Substitutions in a nanobody directed at a NodB homology domain

Target, a NodB homology domain-containing protein from Eubacteriales: MLSILKKKKVHVTFFMTGGWIEQYPDDVKAIAAAGHELGNHSENHKQMSTLSSEECKKELMTPHKKVKKLTGIDMKVFRPPYGDYNDTLITTVRECGYSPIQWDVDTHDVDSNTLLRAI

Starting binder, a nanobody of 114 residues: QVQLVETGGGLVQPGGSLRLSCTASGFFRLIEELTWYRQAPGKQRELVAVIAIHDGGTNYTDSVRGRFTISRDNTKNMVYLQMNSLKPEDTAVYYCNVLGLRSWGQGTQVTVSS

A model of the two together, with the target as the first chain:
């Protein structure tokens, strides 16, 4: 997949769970080295509208620390698992310095990895 | 090469059913979620259904909840959208996509008309 994206000169955001980061640390590094954005997809891929603010922060910051350790990168974008969110989740992720993202709007602009519809 | 190919569209009458398929070749281990989108003429693309690849959890947009079912076959690297009780407002080109890809396939046309 990375070689195809390179040939097409496409940079994308890869939203990763904590489990995926632990299972494929070399792929996380390769994605970052290829110039793609790393995105946060929670630790356990839960329906986060059912979680407290403290639980949401833990689900967000656990994979954040894993990626920081592997790559030195502070992730800035978060995709809610299942597209599932509420006011508590959105407030919590913004307080942690994240932009919550629901889906990417591809209007033919390959230079911007942040043209995602904000929640 | 990573390629998502949508099949199974067609012309059906209101109340009919179709089953769409999405074939994901080449790189399945990077796929956390697969999402069906649709785009009707003159409208923006909208999310229809989501499936988590690892645990099979799902979510749906309200207009299709109870009528559409997203599912996957782990042995075939296939994701399906079963569409029941189809309505004229379901007429659109349907696309499957994975988190982080900006490249879209051709899609598959679904037309619901009497």

The site combines helical target residues (Trp20, Asp27), strand residues (Phe14, Phe15, Arg79, Trp103) and loops bearing Met1, Thr17, Tyr24, His41, His45 and Tyr82. The binder's CDR1 runs from target Met1 and Trp20 to the polar group of His41, His45 and Arg79. CDR2 rests on target Tyr82, while CDR3 meets Val12 and Phe15. All structures and binding effects described here are computed estimates that no experiment has tested.

Numbering is sequential along each chain, rather than by an antibody scheme. Substituted residues belong to the binder, and the partners they contact belong to the target. Each mutant is made from, and compared with, the best design so far, called the baseline.

(1) R29L and E32D alter CDR1. Arg29 forms a salt bridge with Asp27, lies against Tyr24 and hydrogen-bonds through its backbone to Trp20; Glu32 hydrogen-bonds to Thr17 and touches Trp20 and His41. The pair is predicted to be deleterious. No reliable binding mode emerges, perhaps because leucine cannot pair with Asp27 and aspartate has a shorter reach.

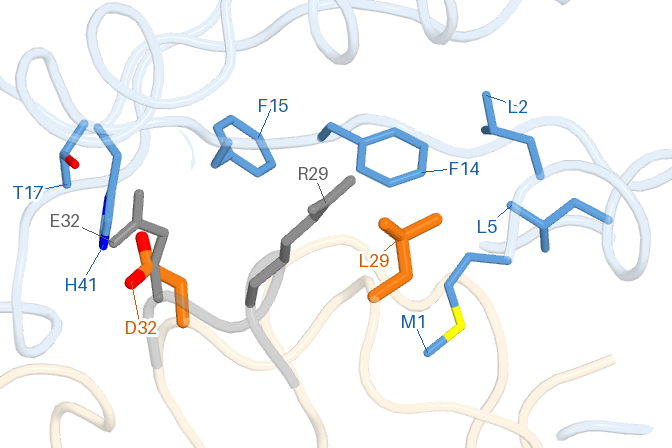
R29L and E32D near target Met1, Phe14, Thr17 and His41, with old side chains gray, new ones orange and target residues blue. Only one of the repeated predictions is pictured each time, with dashes for its possible hydrogen bonds; the description keeps to bonds found in a majority of the models.

(2) E33L replaces a glutamate that hydrogen-bonds to His41, His45 and the Tyr82 backbone and pairs with Arg79, while D55Y replaces an aspartate that grazes Tyr82. Predicted binding is reduced, and the binder's placement becomes uncertain. Leucine cannot satisfy this polar cluster, a plausible cause, although Tyr55 may contribute.

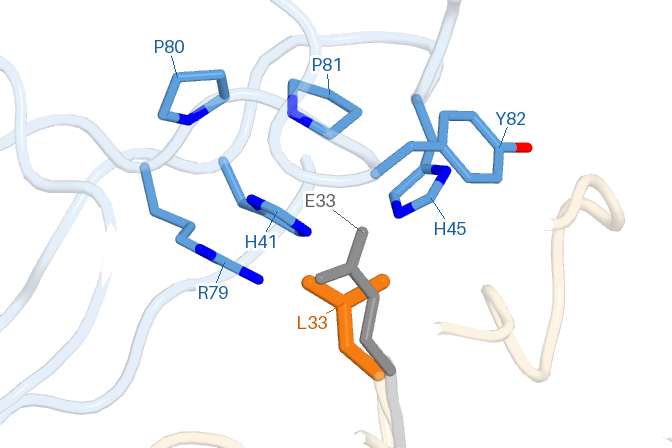
E33L, laid onto the baseline pose, among target His41, His45, Arg79 and Tyr82.

(3) R29W and E32V again replace the partners of target Asp27 and Thr17. The combination is predicted to be damaging. The model settles on no dependable complex, possibly because hydrophobic side chains cannot reproduce the salt bridge and side-chain hydrogen bonds.

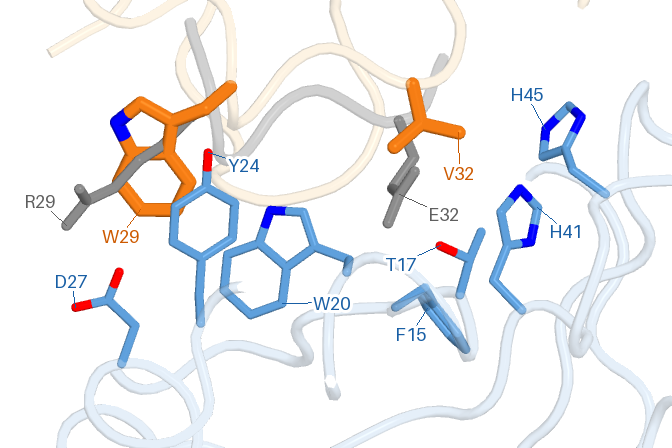
R29W and E32V near target Thr17, Trp20, Tyr24 and Asp27.

(4) D55E lengthens the aspartate beside target Tyr82, and S103K changes a serine with no stable contact. The effect is predicted to be neutral, so neither is retained. In a shifted pose, Glu55 bonds to Thr17 and touches His45, while Lys103 remains unengaged. Contacts lost by binder Leu30 and Glu32 may offset the gain.

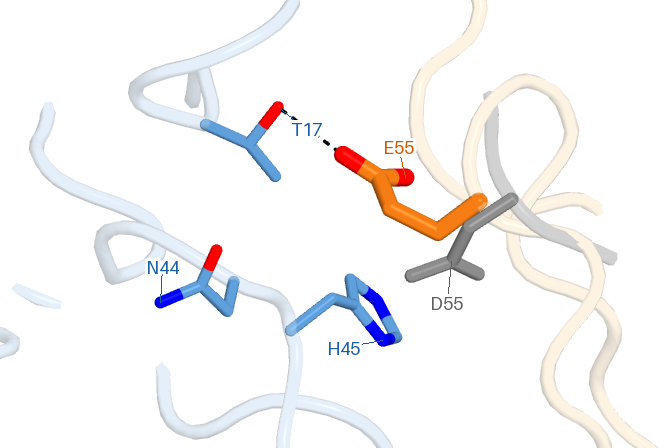
D55E beside target Thr17, Asn44 and His45, with the old binder laid onto the new pose.

(5) L30Y enlarges a leucine lying against Met1, Phe14 and Trp20, and D55H replaces the aspartate at the edge of Tyr82. The mutant is predicted to be beneficial and becomes the baseline. The pose shifts, with Tyr30 extending to Asp27 and Ile31, and His55 bonding to Thr17 and touching Asn44 and His45. Fuller coverage of either patch could explain the gain.

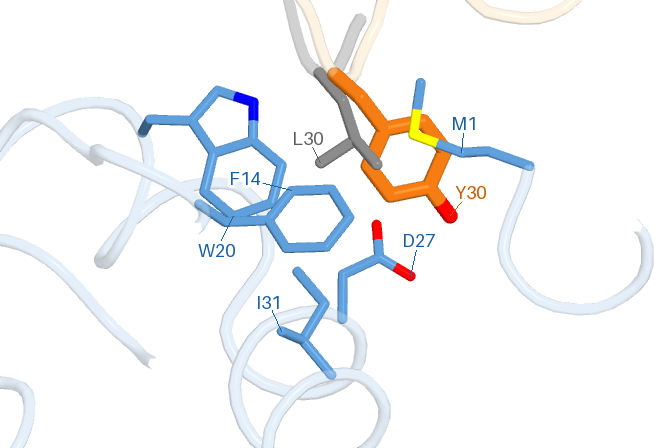
L30Y among target Met1, Phe14, Trp20, Asp27 and Ile31.

(6) R102H changes a CDR3 arginine that now rests against Ser112 and Asn113. Predicted binding is improved, and the substitution is carried forward. His102 keeps Ser112 and meets Asp104 in place of Asn113. A compact polar ring may fit here better than a long, flexible chain.

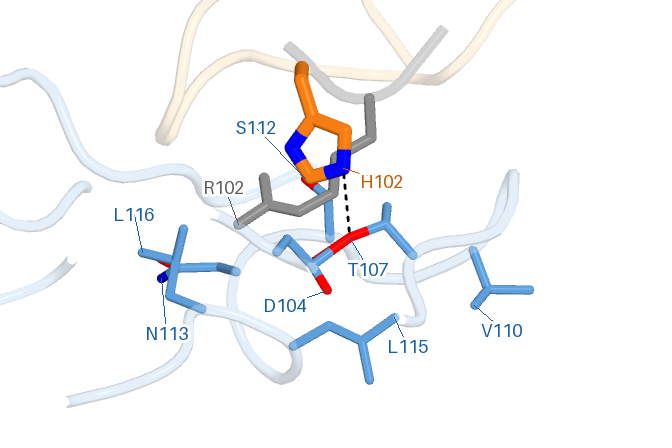
R102H near target Asp104, Ser112, Asn113 and Leu115.

(7) R29Q removes the charge facing target Asp27, while L99W enlarges a leucine touching Arg79, Gln102 and Trp103. Together they are predicted to be deleterious. Gln29 holds Asp27 by a hydrogen bond, and Trp99 adds Phe15, Ile101 and Leu116 while losing Gln102. The missing salt bridge or crowding by the indole may outweigh this wider contact.

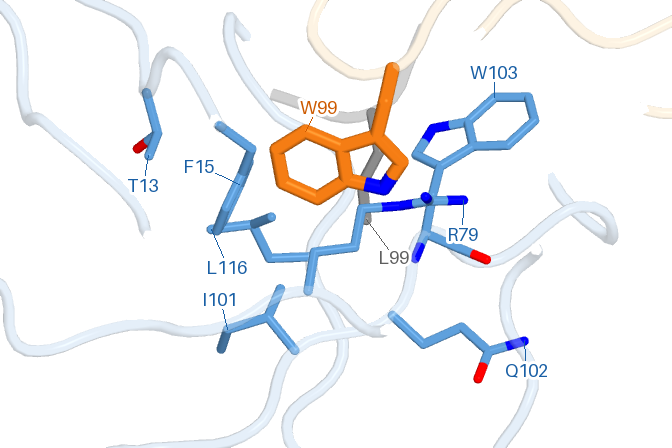
L99W among target Phe15, Arg79, Ile101, Trp103 and Leu116.

(8) Y30F removes the hydroxyl from a ring contacting Met1, Trp20, Asp27 and Ile31, and L101M replaces a leucine on Val12. Predicted binding is reduced. Phe30 no longer reaches Ile31, and Met101 only brushes Met1, so looser packing at either position may be responsible.

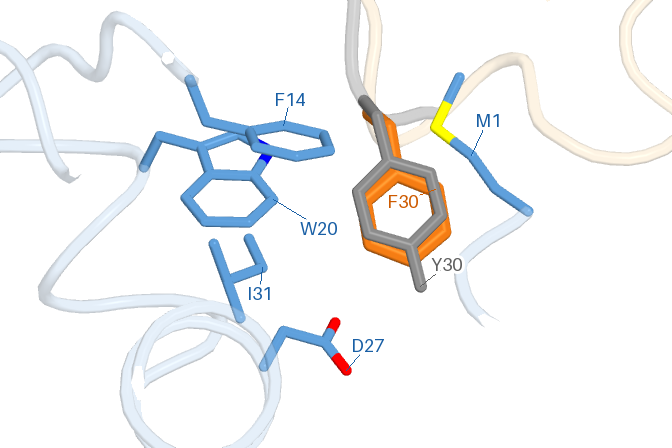
Y30F beside target Met1, Trp20, Asp27 and Ile31.

(9) R29Y replaces the arginine paired with Asp27, and V50Y enlarges a CDR2 valine resting on Tyr82. The pair is predicted to be severely damaging. No trustworthy arrangement is found; the salt bridge is necessarily lost, and a bulky ring at position 50 may obstruct target Tyr82.

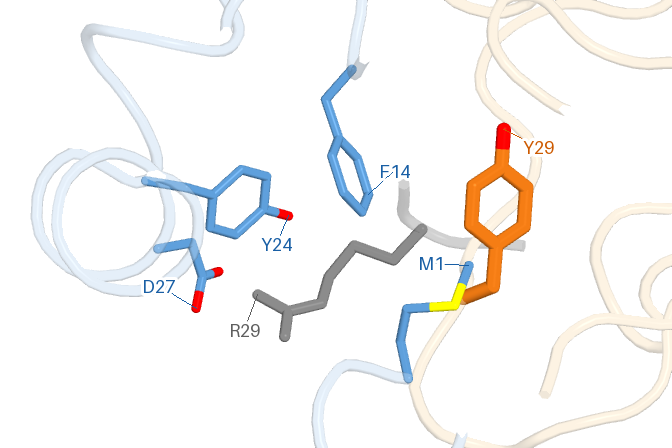
R29Y, laid onto the baseline pose, near target Met1, Phe14, Tyr24 and Asp27.

(10) G100L adds a side chain where glycine forms a backbone-to-backbone hydrogen bond with Thr13. It is predicted to be tolerated, without gain, and the baseline stands. The pose shifts and Leu100 lies against Met1, Val12 and Phe14, apparently trading the hydrogen bond for hydrophobic contact of similar value.

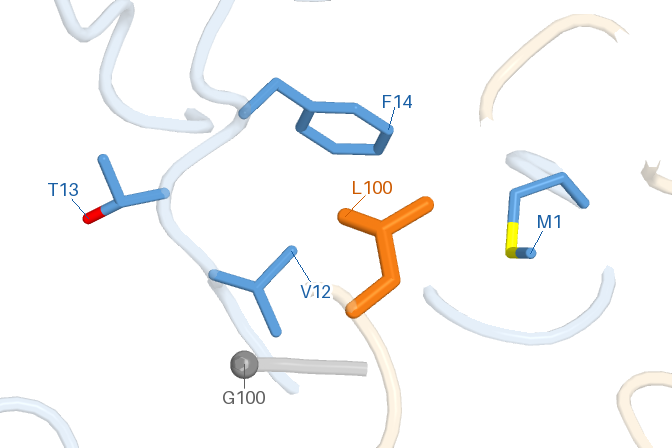
G100L near target Met1, Val12, Thr13 and Phe14, with the old binder laid onto the new pose.

(11) E32Q neutralizes the glutamate that bonds to Thr17 and touches Trp20, while H54D replaces a histidine in marginal contact with Trp20. The mutant is predicted to be advantageous, and both substitutions enter the baseline. Gln32 preserves the Thr17 bonds and gains Met16, whereas Asp54 has no lasting partner. An uncharged amide may suit this partly hydrophobic surface, but its contribution is not isolated.

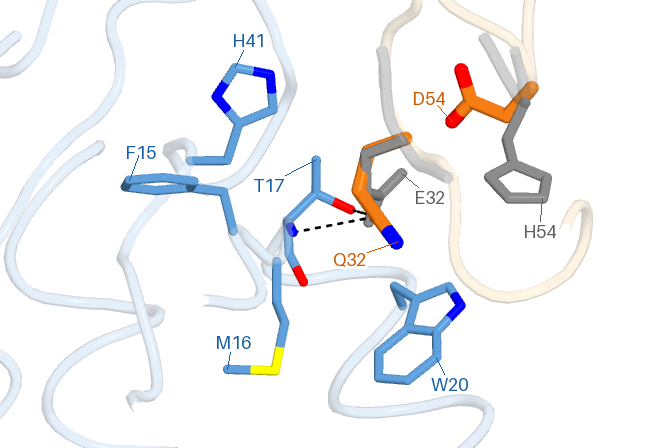
E32Q and H54D, with target Met16, Thr17, Trp20 and His41.

(12) Y30I replaces the ring spanning Met1, Phe14, Trp20, Asp27 and Ile31, and G100T replaces the glycine whose backbone now bonds to Thr13 and Asp104. Predicted binding is sharply reduced. Ile30 falls short of Asp27 and Ile31, and Thr100 exchanges its backbone bonds for contact with Phe14. Both losses probably matter, as may the loss of a salt bridge between binder Arg45 and target Asp106.

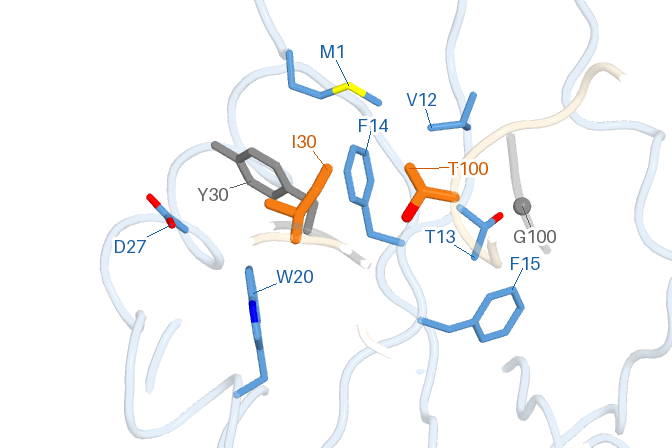
Y30I and G100T near target Thr13, Phe14, Trp20 and Asp27.

(13) G100T is now combined with L101Y, which replaces a leucine lightly touching Val12 and Asp104. This is predicted to be deleterious. Thr100 meets Met1 and Phe14 without the glycine's hydrogen bonds, and Tyr101 touches Leu5. Binder Val2, Tyr37 and Arg45 lose their contacts with target Leu5, Trp103 and Asp106, respectively, suggesting that the altered loop unsettles the framework.

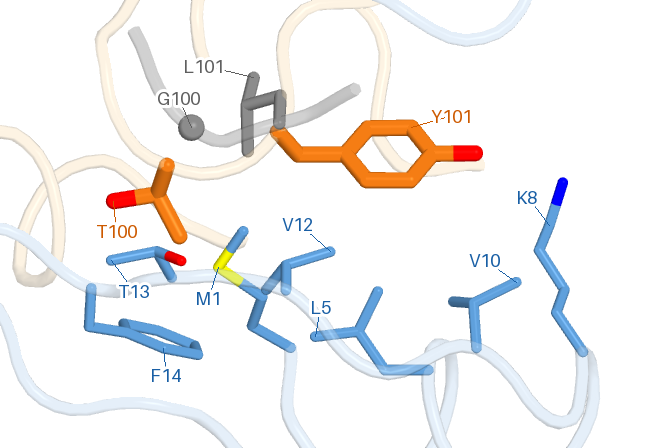
G100T and L101Y near target Met1, Leu5, Thr13 and Phe14.

(14) T58S shortens a threonine at the margin of Tyr82, and L101Y again replaces the leucine near Val12 and Asp104. Predicted binding is reduced. Ser58 stays peripheral, while Tyr101 covers Met1, Val12 and Phe14. The same framework contacts disappear, and the new packing apparently fails to compensate.

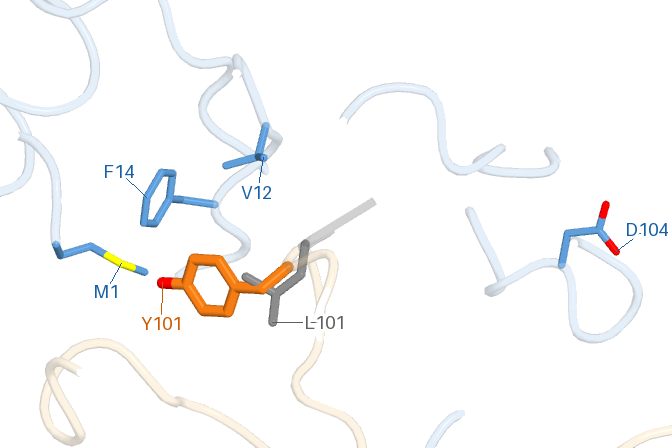
L101Y near target Met1, Val12, Phe14 and Asp104.

(15) D54H restores histidine in place of the unengaged aspartate, together with T58S beside target Tyr82. The pair is predicted to be damaging. His54 lies against Trp20 and Ser58 remains marginal, but the pose shifts and those framework contacts are again lost. This hints that Asp54 is useful indirectly, although Ser58 could be responsible.

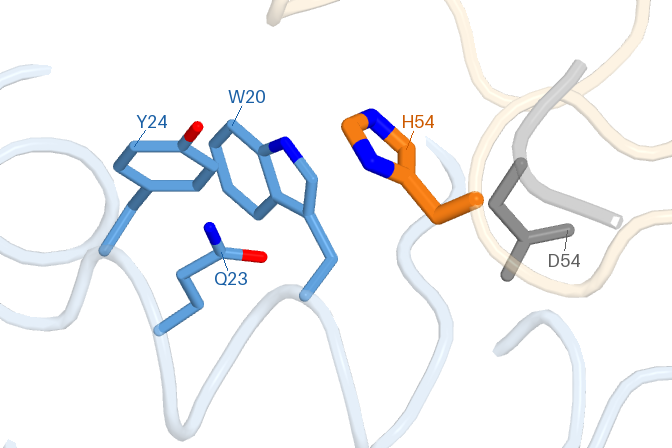
D54H near target Trp20, Gln23 and Tyr24.

(16) F27L replaces a phenylalanine on Met1, and L101M changes the leucine skirting Val12 and Asp104. The mutant is predicted to be deleterious. Leu27 keeps Met1 and Met101 reaches Phe14, so the local contacts explain little, although binder Arg45 loses its salt bridge to target Asp106.

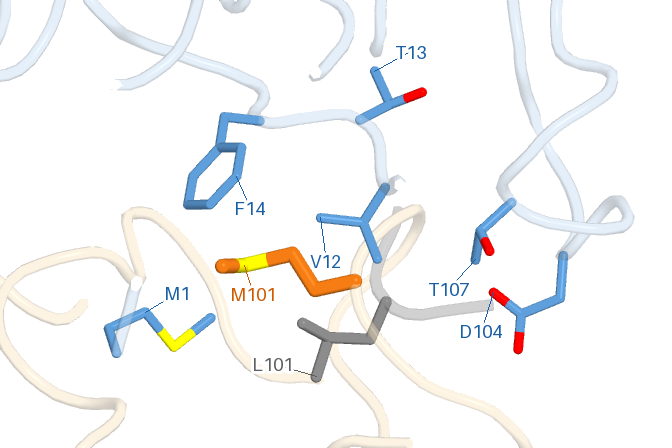
L101M near target Met1, Val12, Phe14 and Asp104.

(17) Y30H shrinks the ring that stretches from target Met1 to Ile31, and L99V shortens a leucine contacting Phe15, Arg79, Ile101, Trp103, Asp104 and Leu116. Predicted binding is improved, giving a new baseline. His30 retains Phe14, Trp20 and Ile31, and Val99 retains Phe15, Arg79 and Trp103. Binder His102 gains hydrogen bonds to target Thr13 and the His11 backbone, and binder Trp104 meets target Trp103. The smaller residues may allow closer seating, though neither can be credited alone.

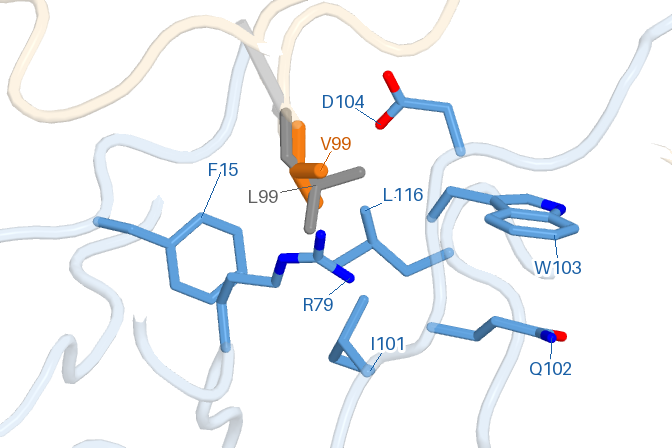
L99V among target Phe15, Arg79, Trp103 and Asp104.

(18) H30L returns the starting leucine to the position contacting Phe14, Trp20 and Ile31. It is predicted to be strongly deleterious and is not kept. Leu30 touches only Met1 and Trp20, the pose shifts, and binder Tyr37 and Arg45 leave target Trp103. This single substitution suggests that the histidine ring helps position the whole binder.

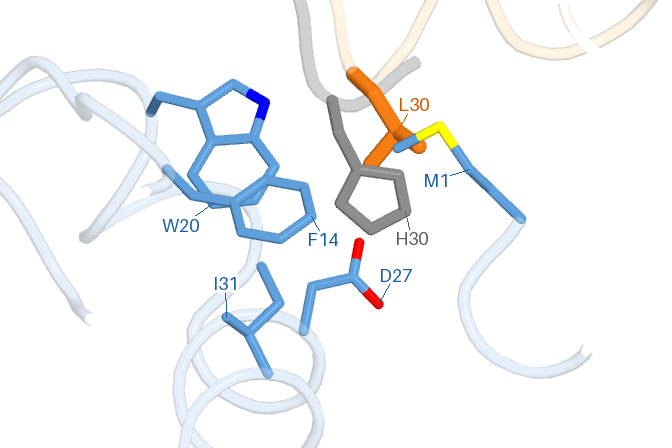
H30L among target Met1, Phe14, Trp20 and Ile31.

Mutant 17 is the best design overall. It carries L30H, E32Q, H54D, D55H, L99V and R102H, has a confidently modelled interface, and is predicted to bind far better than the starting nanobody.

Final sequence: QVQLVETGGGLVQPGGSLRLSCTASGFFRHIQELTWYRQAPGKQRELVAVIAIDHGGTNYTDSVRGRFTISRDNTKNMVYLQMNSLKPEDTAVYYCNVVGLHSWGQGTQVTVSS

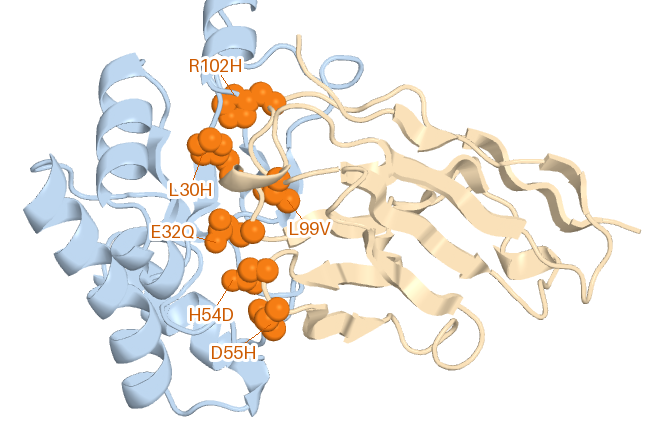
The final complex, with the target pale blue, the binder pale orange and side chains differing from the start shown as orange spheres.

For this target, the predictions favor a CDR1 with a polar ring at position 30, histidine or tyrosine, that reaches target Ile31 while covering Phe14 and Trp20. Around it they favor Arg29 paired with target Asp27, a long hydrogen-bonding side chain such as Gln32 at target Thr17, and Glu33 within the target's His41, His45 and Arg79 cluster. In CDR2, Val50 and His55 suit the surface around target Tyr82 and His45. CDR3 is best served by compact residues: Val99 against target Phe15 and Trp103, Gly100 bonding through its backbone to target Thr13 and Asp104, and His102 beside that same pair. Framework residues Tyr37, Arg45 and Trp104 complete the interface on target Trp103 and Asp106.

The predictions most clearly disfavor leucine at position 30. On the weaker evidence of paired substitutions, they also disfavor isoleucine or phenylalanine there, replacement of Arg29, hydrophobic residues at 32 or 33, large rings at 50, 99 or 101, threonine at 100 and methionine at 101. Added local contact brings little predicted benefit when the polar anchors or framework contacts are lost in exchange.